Q: The target is an Imm-5-like domain-containing protein from Erysipelothrix.

Target sequence: MTDTELLESLLKEAPKHIVVMWAGDCLEHALTLCRYKDVHASASLKATRDWVEGTMATDEARKRALKAHERARELTKTEHVYLLRASGHAAGTTQVKAHGIQCADYALKAVQVGKRSKRSIERKWQLDTLSNYLDKKTS

Starting minibinder: SEALKELAKALKKGAEAFVEFLKTDKAKELLGEENVKILLKAADTGKLEKFMKKVKKFAKKQGFDDPPDILFAVTMFIPELQQ

A: All the structures and outcomes here are computed predictions rather than measurements.

Q: The binder's Phe72 rests against the target's Ala65, Leu66, His69 and His99. Describe the change in predicted affinity resulting from Phe72Arg.

A: Predicted affinity falls sharply, so the starting design remains the parent on which mutants are built. The mutant cannot be placed reliably on the target. Probably a flexible, charged arginine is a poor substitute for a flat, nonpolar ring among aliphatic side chains and histidines.

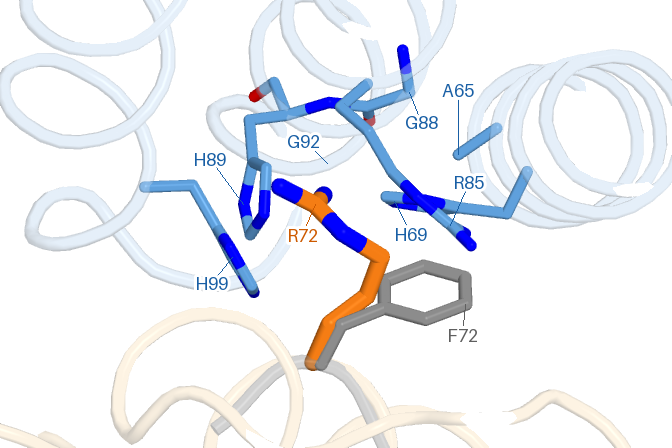
Phe72Arg laid onto the parent's pose, with the old side chain gray, the new one orange and target residues, including Ala65, His69 and His99, blue. Dashes in these pictures mark polar contacts in a single prediction; the description keeps to bonds found in a majority of the models.

Q: The binder's Leu71 touches the target's Ala98 and His99. Does Leu71Tyr improve predicted binding?

A: Yes, predicted binding goes up, and this mutant becomes the parent. Tyr71 keeps both contacts and reaches the target's Gln102, suggesting that a ring covers this patch more fully. Among other shifts, the binder's Asp69 gains a salt bridge to the target's Arg85 and loses its hydrogen bond to His89.

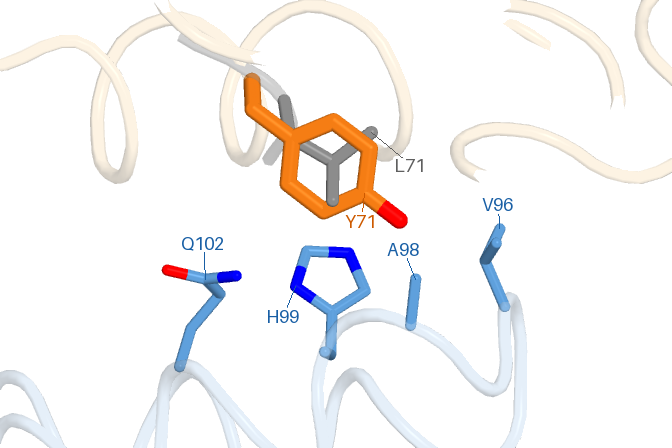
Leu71Tyr beside the target's Val96, Ala98, His99 and Gln102.

Q: The binder's Pro68, in helix 6, only grazes the target's His89, Gln102 and Tyr106. True or false: Pro68Ala would cost some predicted binding.

A: False; predicted binding is about the same, and the parent is kept. Alanine grazes the same residues, so the proline ring seems dispensable. The binder's Asp66 gains a salt bridge to the target's Lys109, while its Asp69 loses packing against the target's Arg85.

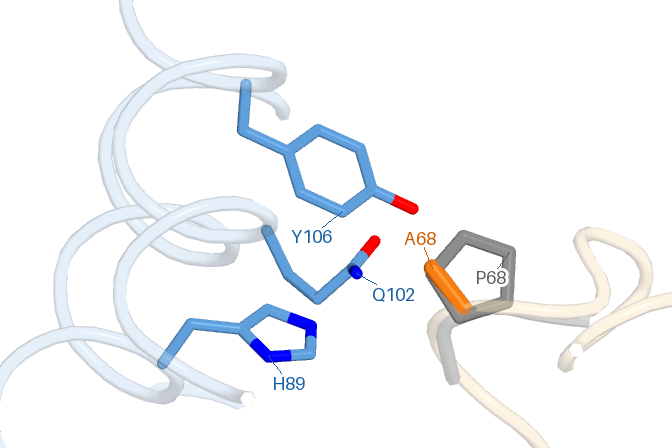
Pro68Ala with the target's His89, Gln102 and Tyr106.

Q: The binder's Lys61 has a backbone hydrogen bond to the target's Arg73. Its Thr75 touches the target's Val96 and His99, with a hydrogen bond to His99 and a backbone one to Gln95. How does Lys61Trp + Thr75Ile bind compared with the parent?

A: It is predicted to bind far more weakly and is dropped. Trp61 adds packing against the target's Glu70 and Arg73, but Ile75 has no hydroxyl to offer His99. The binder shifts, and its Asp69 loses its bonds to the target's Arg85 and Tyr106. The lost polar bonds may explain the fall, though neither mutation can be blamed alone.

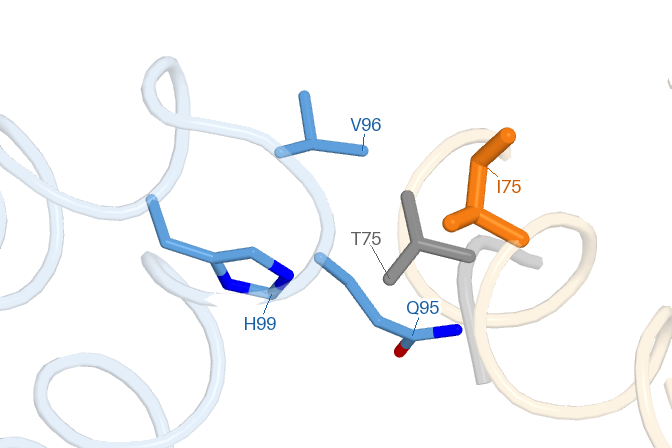
Thr75Ile with the target's Gln95, Val96 and His99.

Q: Phe64, in a binder loop, leans on the target's His69. Which direction does predicted binding move with Phe64Met?

A: Nowhere; it stays roughly flat, and the parent stands. Methionine also lies against the target's His69, so this contact apparently does not require an aromatic ring.

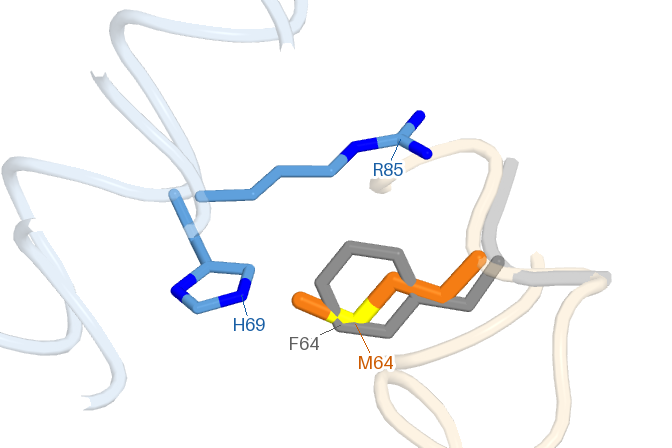
Phe64Met near the target's His69 and Arg85.

Q: Met76, in the binder's helix 6, lies against the target's Arg62 and Leu66, with a backbone hydrogen bond to Arg62. Describe the change in predicted affinity with Met76Tyr.

A: Predicted affinity rises greatly, making this the new parent. Tyr76 has the same partners, but its broad, rigid ring plausibly fits the leucine and the arginine's long side chain better. Neighbouring contacts adjust too: the binder's Asp69 regains its hydrogen bond to the target's His89, and the binder's Phe64 and Pro68 gain packing while its Phe72 and Thr75 lose some.

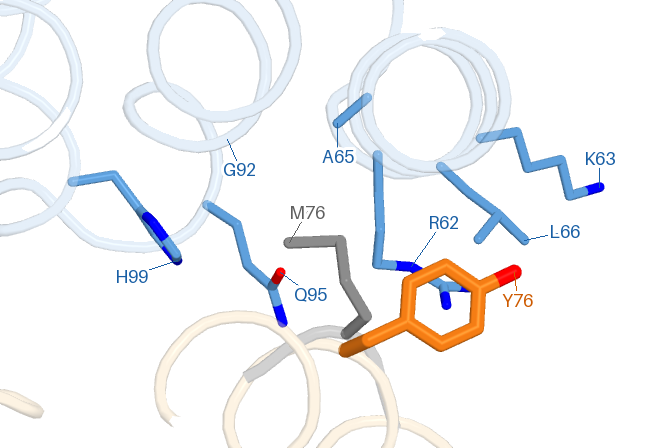
Met76Tyr among target residues including Arg62, Lys63, Ala65 and Leu66.

Q: The binder's loop residue Asp66 brushes the target's Tyr106, and its Thr75 meets the target's Gln95, Val96 and His99. Does Asp66Tyr + Thr75Trp make it bind better?

A: No, it is predicted to bind much worse, and neither mutation is kept. Tyr66 touches the target's Tyr106 and Lys109, and Trp75 spreads over Arg62, Gly92, Gln95 and His99. However, the hydrogen bond to His99 disappears, and the binder's Asp69, Tyr71 and Phe72 all lose contacts. The added bulk may disturb the existing fit, though the two effects cannot be separated.

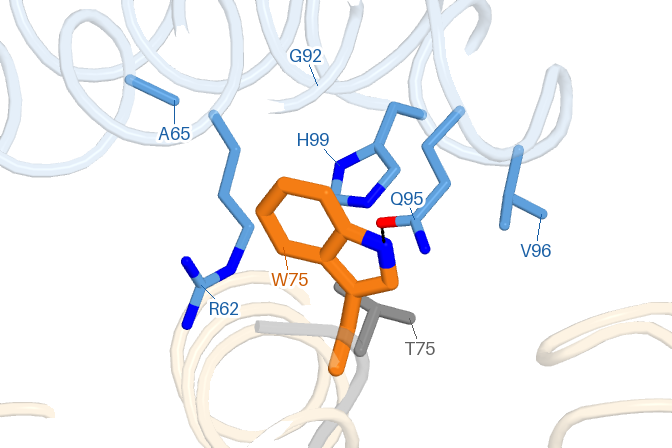
Thr75Trp with target residues including Arg62, Gly92, Gln95 and His99.

Q: Glu80, in the binder's helix 6, makes no lasting contact with the target. True or false: Glu80Ser would weaken binding.

A: False; binding is predicted to be retained, and the parent is unchanged. Serine finds no steady partner either, which is presumably why removing the charge matters little.

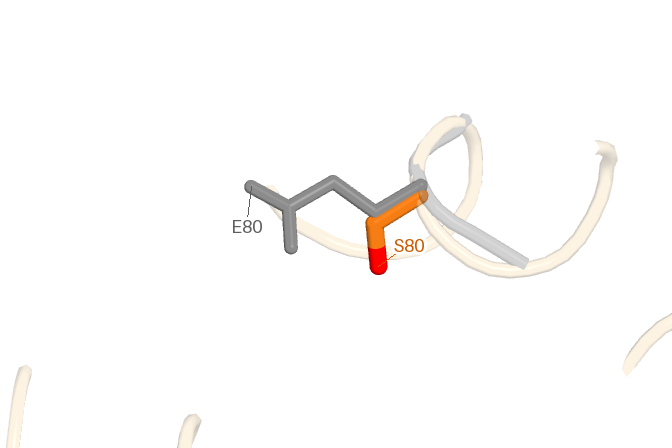
Glu80Ser, with no target residue close enough to be drawn.

Q: The binder's Thr75 hydrogen-bonds to the target's His99 and Gln95 and touches Val96. How does Thr75Phe alone compare with the parent?

A: Its predicted binding is far weaker, so threonine stays. No dependable bound arrangement emerges. Together with the isoleucine and tryptophan double mutants, this suggests that the site needs a small side chain able to hydrogen-bond with the target's His99.

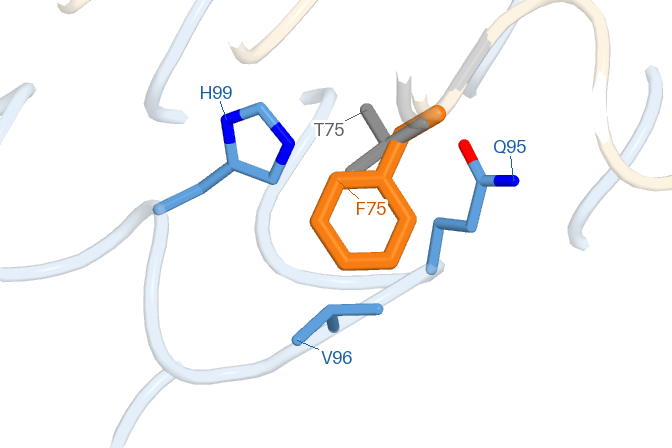
Thr75Phe with the target's Gln95, Val96 and His99.

Q: The binder's Phe72 still sits among the target's Ala65, Leu66, His69 and His99. Which way does predicted binding move with Phe72Thr?

A: Steeply downward, and the mutant is set aside. Thr72 touches the target's His89 and His99 and hydrogen-bonds to Gln102, but leaves Ala65, Leu66 and His69. The binder's Asp69 also loses its bonds to the target's Arg85 and His89. Threonine seems too small to fill the ring's space.

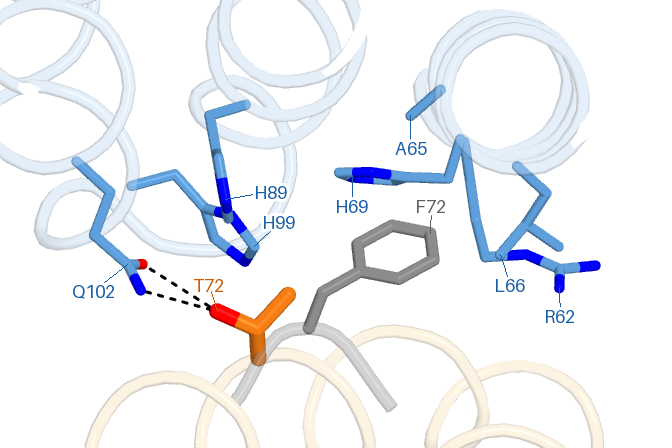
Phe72Thr amid target residues including Ala65, Leu66, His69, His89, His99 and Gln102.

Q: Pro79, in the binder's helix 6, rests on the target's Arg62. What happens to predicted affinity with Pro79Glu?

A: It falls a long way, so proline stays. Glu79 still touches the target's Arg62 but forms no salt bridge despite the opposite charge, and the binder's Asp69 loses packing against the target's Tyr106. These modest changes do not explain so large a drop.

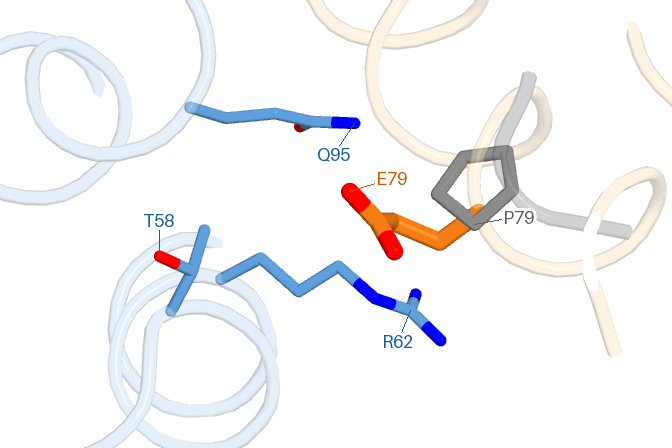
Pro79Glu beside the target's Thr58, Arg62 and Gln95.

Q: The binder's Tyr76 covers the target's Arg62 and Leu66. Does Tyr76Val bind the target better?

A: No, modelled binding is much worse, and tyrosine is kept. Valine holds the packing and backbone hydrogen bond with the target's Arg62 but no longer reaches Leu66. The binder's Asp69 also loses its salt bridge. A short, branched side chain probably cannot span a surface that both methionine and tyrosine can.

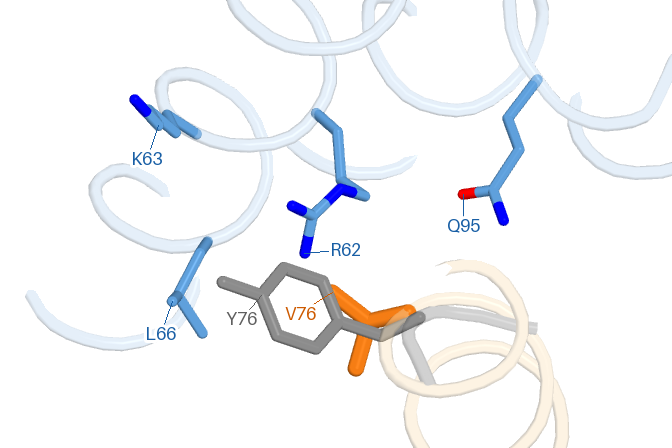
Tyr76Val with the target's Arg62, Lys63, Leu66 and Gln95.

Q: Leu30, in the binder's helix 3, skims the target's Val96 and Ala98. The binder's Asp69 has a salt bridge to the target's Arg85 and hydrogen bonds to His89 and Tyr106. True or false: Leu30Val + Asp69Ser would cost binding.

A: True, the predicted loss is large, and the parent stands. Val30 skims the same residues, whereas Ser69 keeps only a faint touch on the target's Arg85. The binder's Asp66 picks up a hydrogen bond to the target's Tyr106. Losing the carboxylate's network is a plausible cause, but this pair does not isolate it.

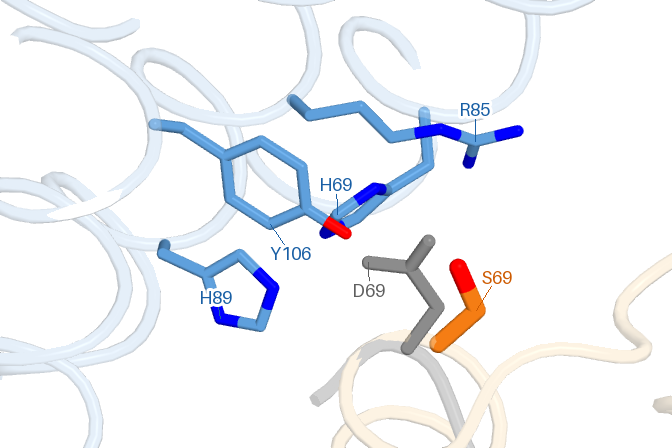
Asp69Ser with the target's His69, Arg85, His89 and Tyr106.

Q: Gln62, in the binder's helix 5, has a backbone hydrogen bond to the target's Arg73. Describe how Gln62Met binds compared with the parent.

A: It is expected to bind much as the parent does and is not carried forward. Methionine keeps that bond and adds packing against the target's His69, Glu70 and Arg73. Extra nonpolar contact with this charged patch appears to be worth little.

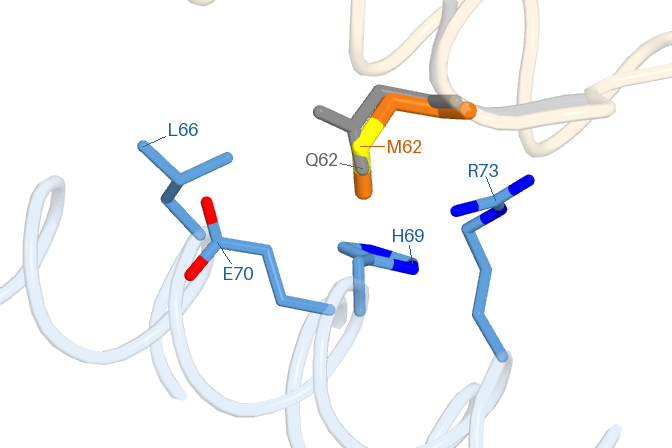
Gln62Met near the target's Leu66, His69, Glu70 and Arg73.

Q: The binder's Leu30 lies just within reach of the target's Val96 and Ala98. Which direction does predicted binding move with Leu30Arg?

A: It stays about level, so leucine remains. Arginine extends toward the target's Ile101 and Gln102 as well, but all its contacts are slight. The position seems peripheral enough to tolerate a charge.

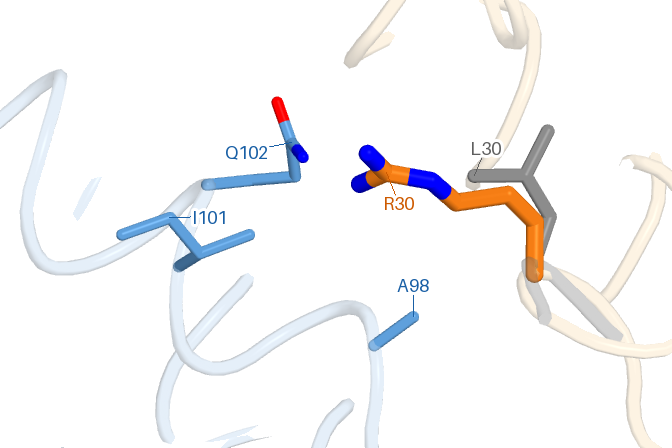
Leu30Arg with the target's Ala98, Ile101 and Gln102.

Q: Take the binder's Phe72, against the target's Ala65, Leu66, His69 and His99. Describe the change in predicted affinity with Phe72Val.

A: Predicted affinity drops heavily, and phenylalanine stays. The mutant's placement is too uncertain to assign contacts. Since valine is nonpolar, hydrophobicity alone seems insufficient; the arginine, threonine and valine mutants all point to the ring's size and shape.

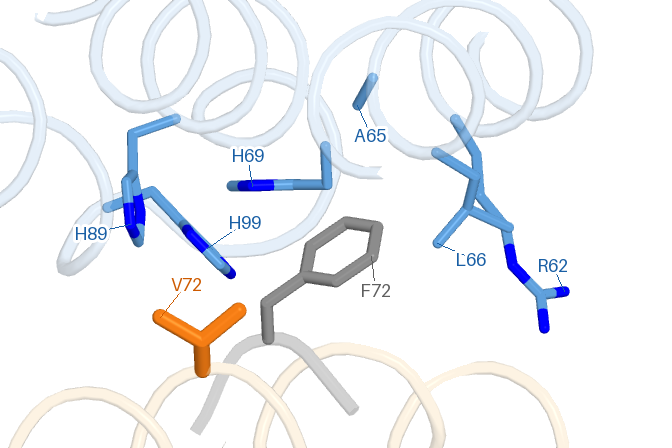
Phe72Val among target residues including Ala65, Leu66, His69 and His99.

Q: The binder's Pro68 now touches the target's Gln102, and its Tyr71 meets the target's Ala98, His99 and Gln102. Does Pro68Ala + Tyr71Phe improve binding?

A: Yes, predicted binding goes up, and both mutations enter the parent. Ala68 keeps the contact with the target's Gln102, while Phe71 trades that residue for Val96. The salt bridge from the binder's Asp66 to the target's Lys109 also appears. Pro68Ala alone gives that bridge without a gain in an earlier parent, so Tyr71Phe is the likelier contributor, perhaps because a ring without a hydroxyl settles better against the target's nonpolar Val96 and Ala98.

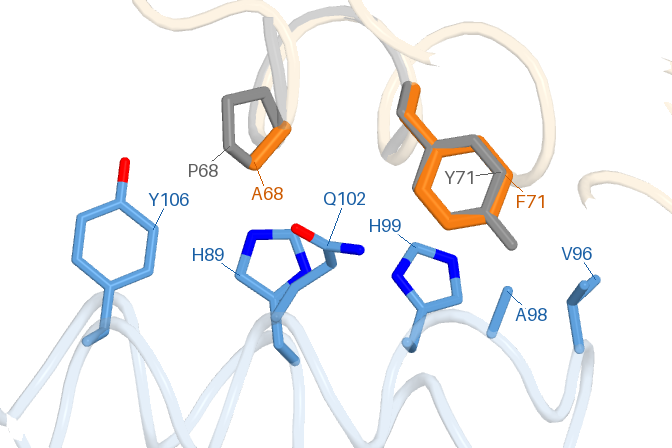
Pro68Ala + Tyr71Phe with target residues including Val96, Ala98, His99 and Gln102.

Q: In this parent, the binder's Gln62 only brushes the target's Glu70, Arg73 and Arg85, and its Pro79 rests on the target's Arg62. True or false: Gln62Tyr + Pro79Ser would cost binding.

A: True, predicted binding declines, and the pair is dropped. Tyr62 lies against the target's Leu66, Glu70 and Arg73 and hydrogen-bonds to Glu70. Ser79 keeps the target's Arg62 and hydrogen-bonds to Gln95. These added contacts do not explain the decline. Losing proline's backbone constraint might matter, but either mutation could be responsible.

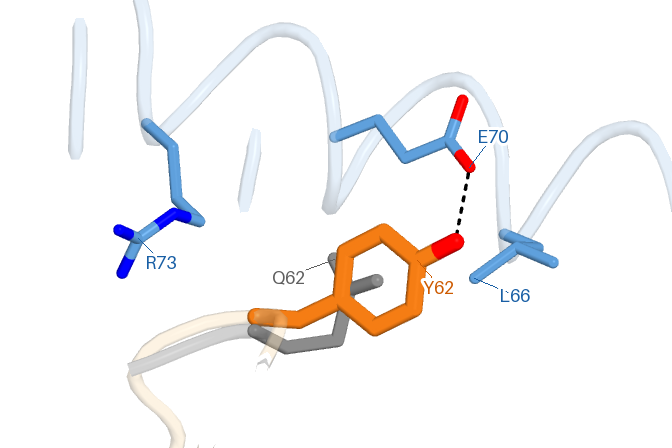
Gln62Tyr beside the target's Leu66, Glu70 and Arg73.

Q: The binder's Gln62 has those same light contacts, and its Asp69 bonds with the target's Arg85, His89 and Tyr106. How does Gln62Arg + Asp69Tyr bind compared with the parent?

A: It is predicted to bind more weakly, so the parent stands. Arg62 of the binder forms a salt bridge with the target's Glu70 but sits near the like-charged Arg73. Tyr69 gives up the aspartate's network for packing against the target's His69, and the binder's Asp66 loses its salt bridge. Both repulsion and lost polar bonds may contribute.

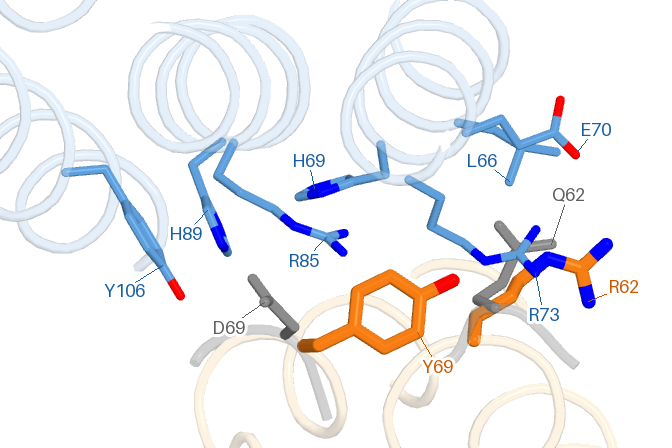
Gln62Arg + Asp69Tyr with target residues including His69, Glu70, Arg73, Arg85, His89 and Tyr106.

Q: Which design comes out best overall?

A: The one carrying Pro68Ala + Leu71Phe + Met76Tyr relative to the start. It is predicted to bind far better than the starting design, and its interface is modelled with confidence.

Final sequence: SEALKELAKALKKGAEAFVEFLKTDKAKELLGEENVKILLKAADTGKLEKFMKKVKKFAKKQGFDDPADIFFAVTYFIPELQQ

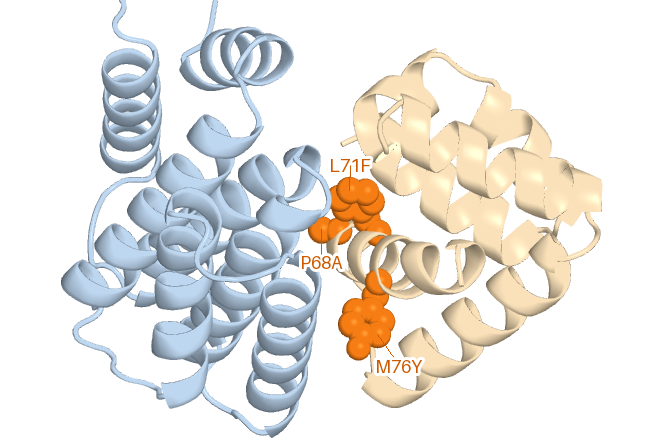
The final complex, with the target pale blue, the binder pale orange and the side chains that differ from the start as orange spheres.

Q: What does this target want from a binder?

A: The predictions favor three aromatic side chains on the binder's helix 6. Phe71 covers the target's Val96, Ala98 and His99; Phe72 fills the space among the target's Ala65, Leu66, His69 and His99; and Tyr76 spans the target's Arg62 and Leu66. Beside them, the predictions favor small polar residues: Asp69 for the target's Arg85, His89 and Tyr106, although that evidence comes from double mutants, and Thr75 for the target's His99. The binder's Pro79 is also worth keeping, for reasons the contacts leave unclear.

Binder positions 30, 62, 64, 68 and 80 each tolerate a single substitution without a clear predicted gain. The predictions argue against small or charged residues at 72, bulk at 75, a short side chain at 76, glutamate at 79 and giving up the carboxylate at 69. They favor a closer fit at the central positions, with the polar bonds intact, over simply adding contacts around the edge.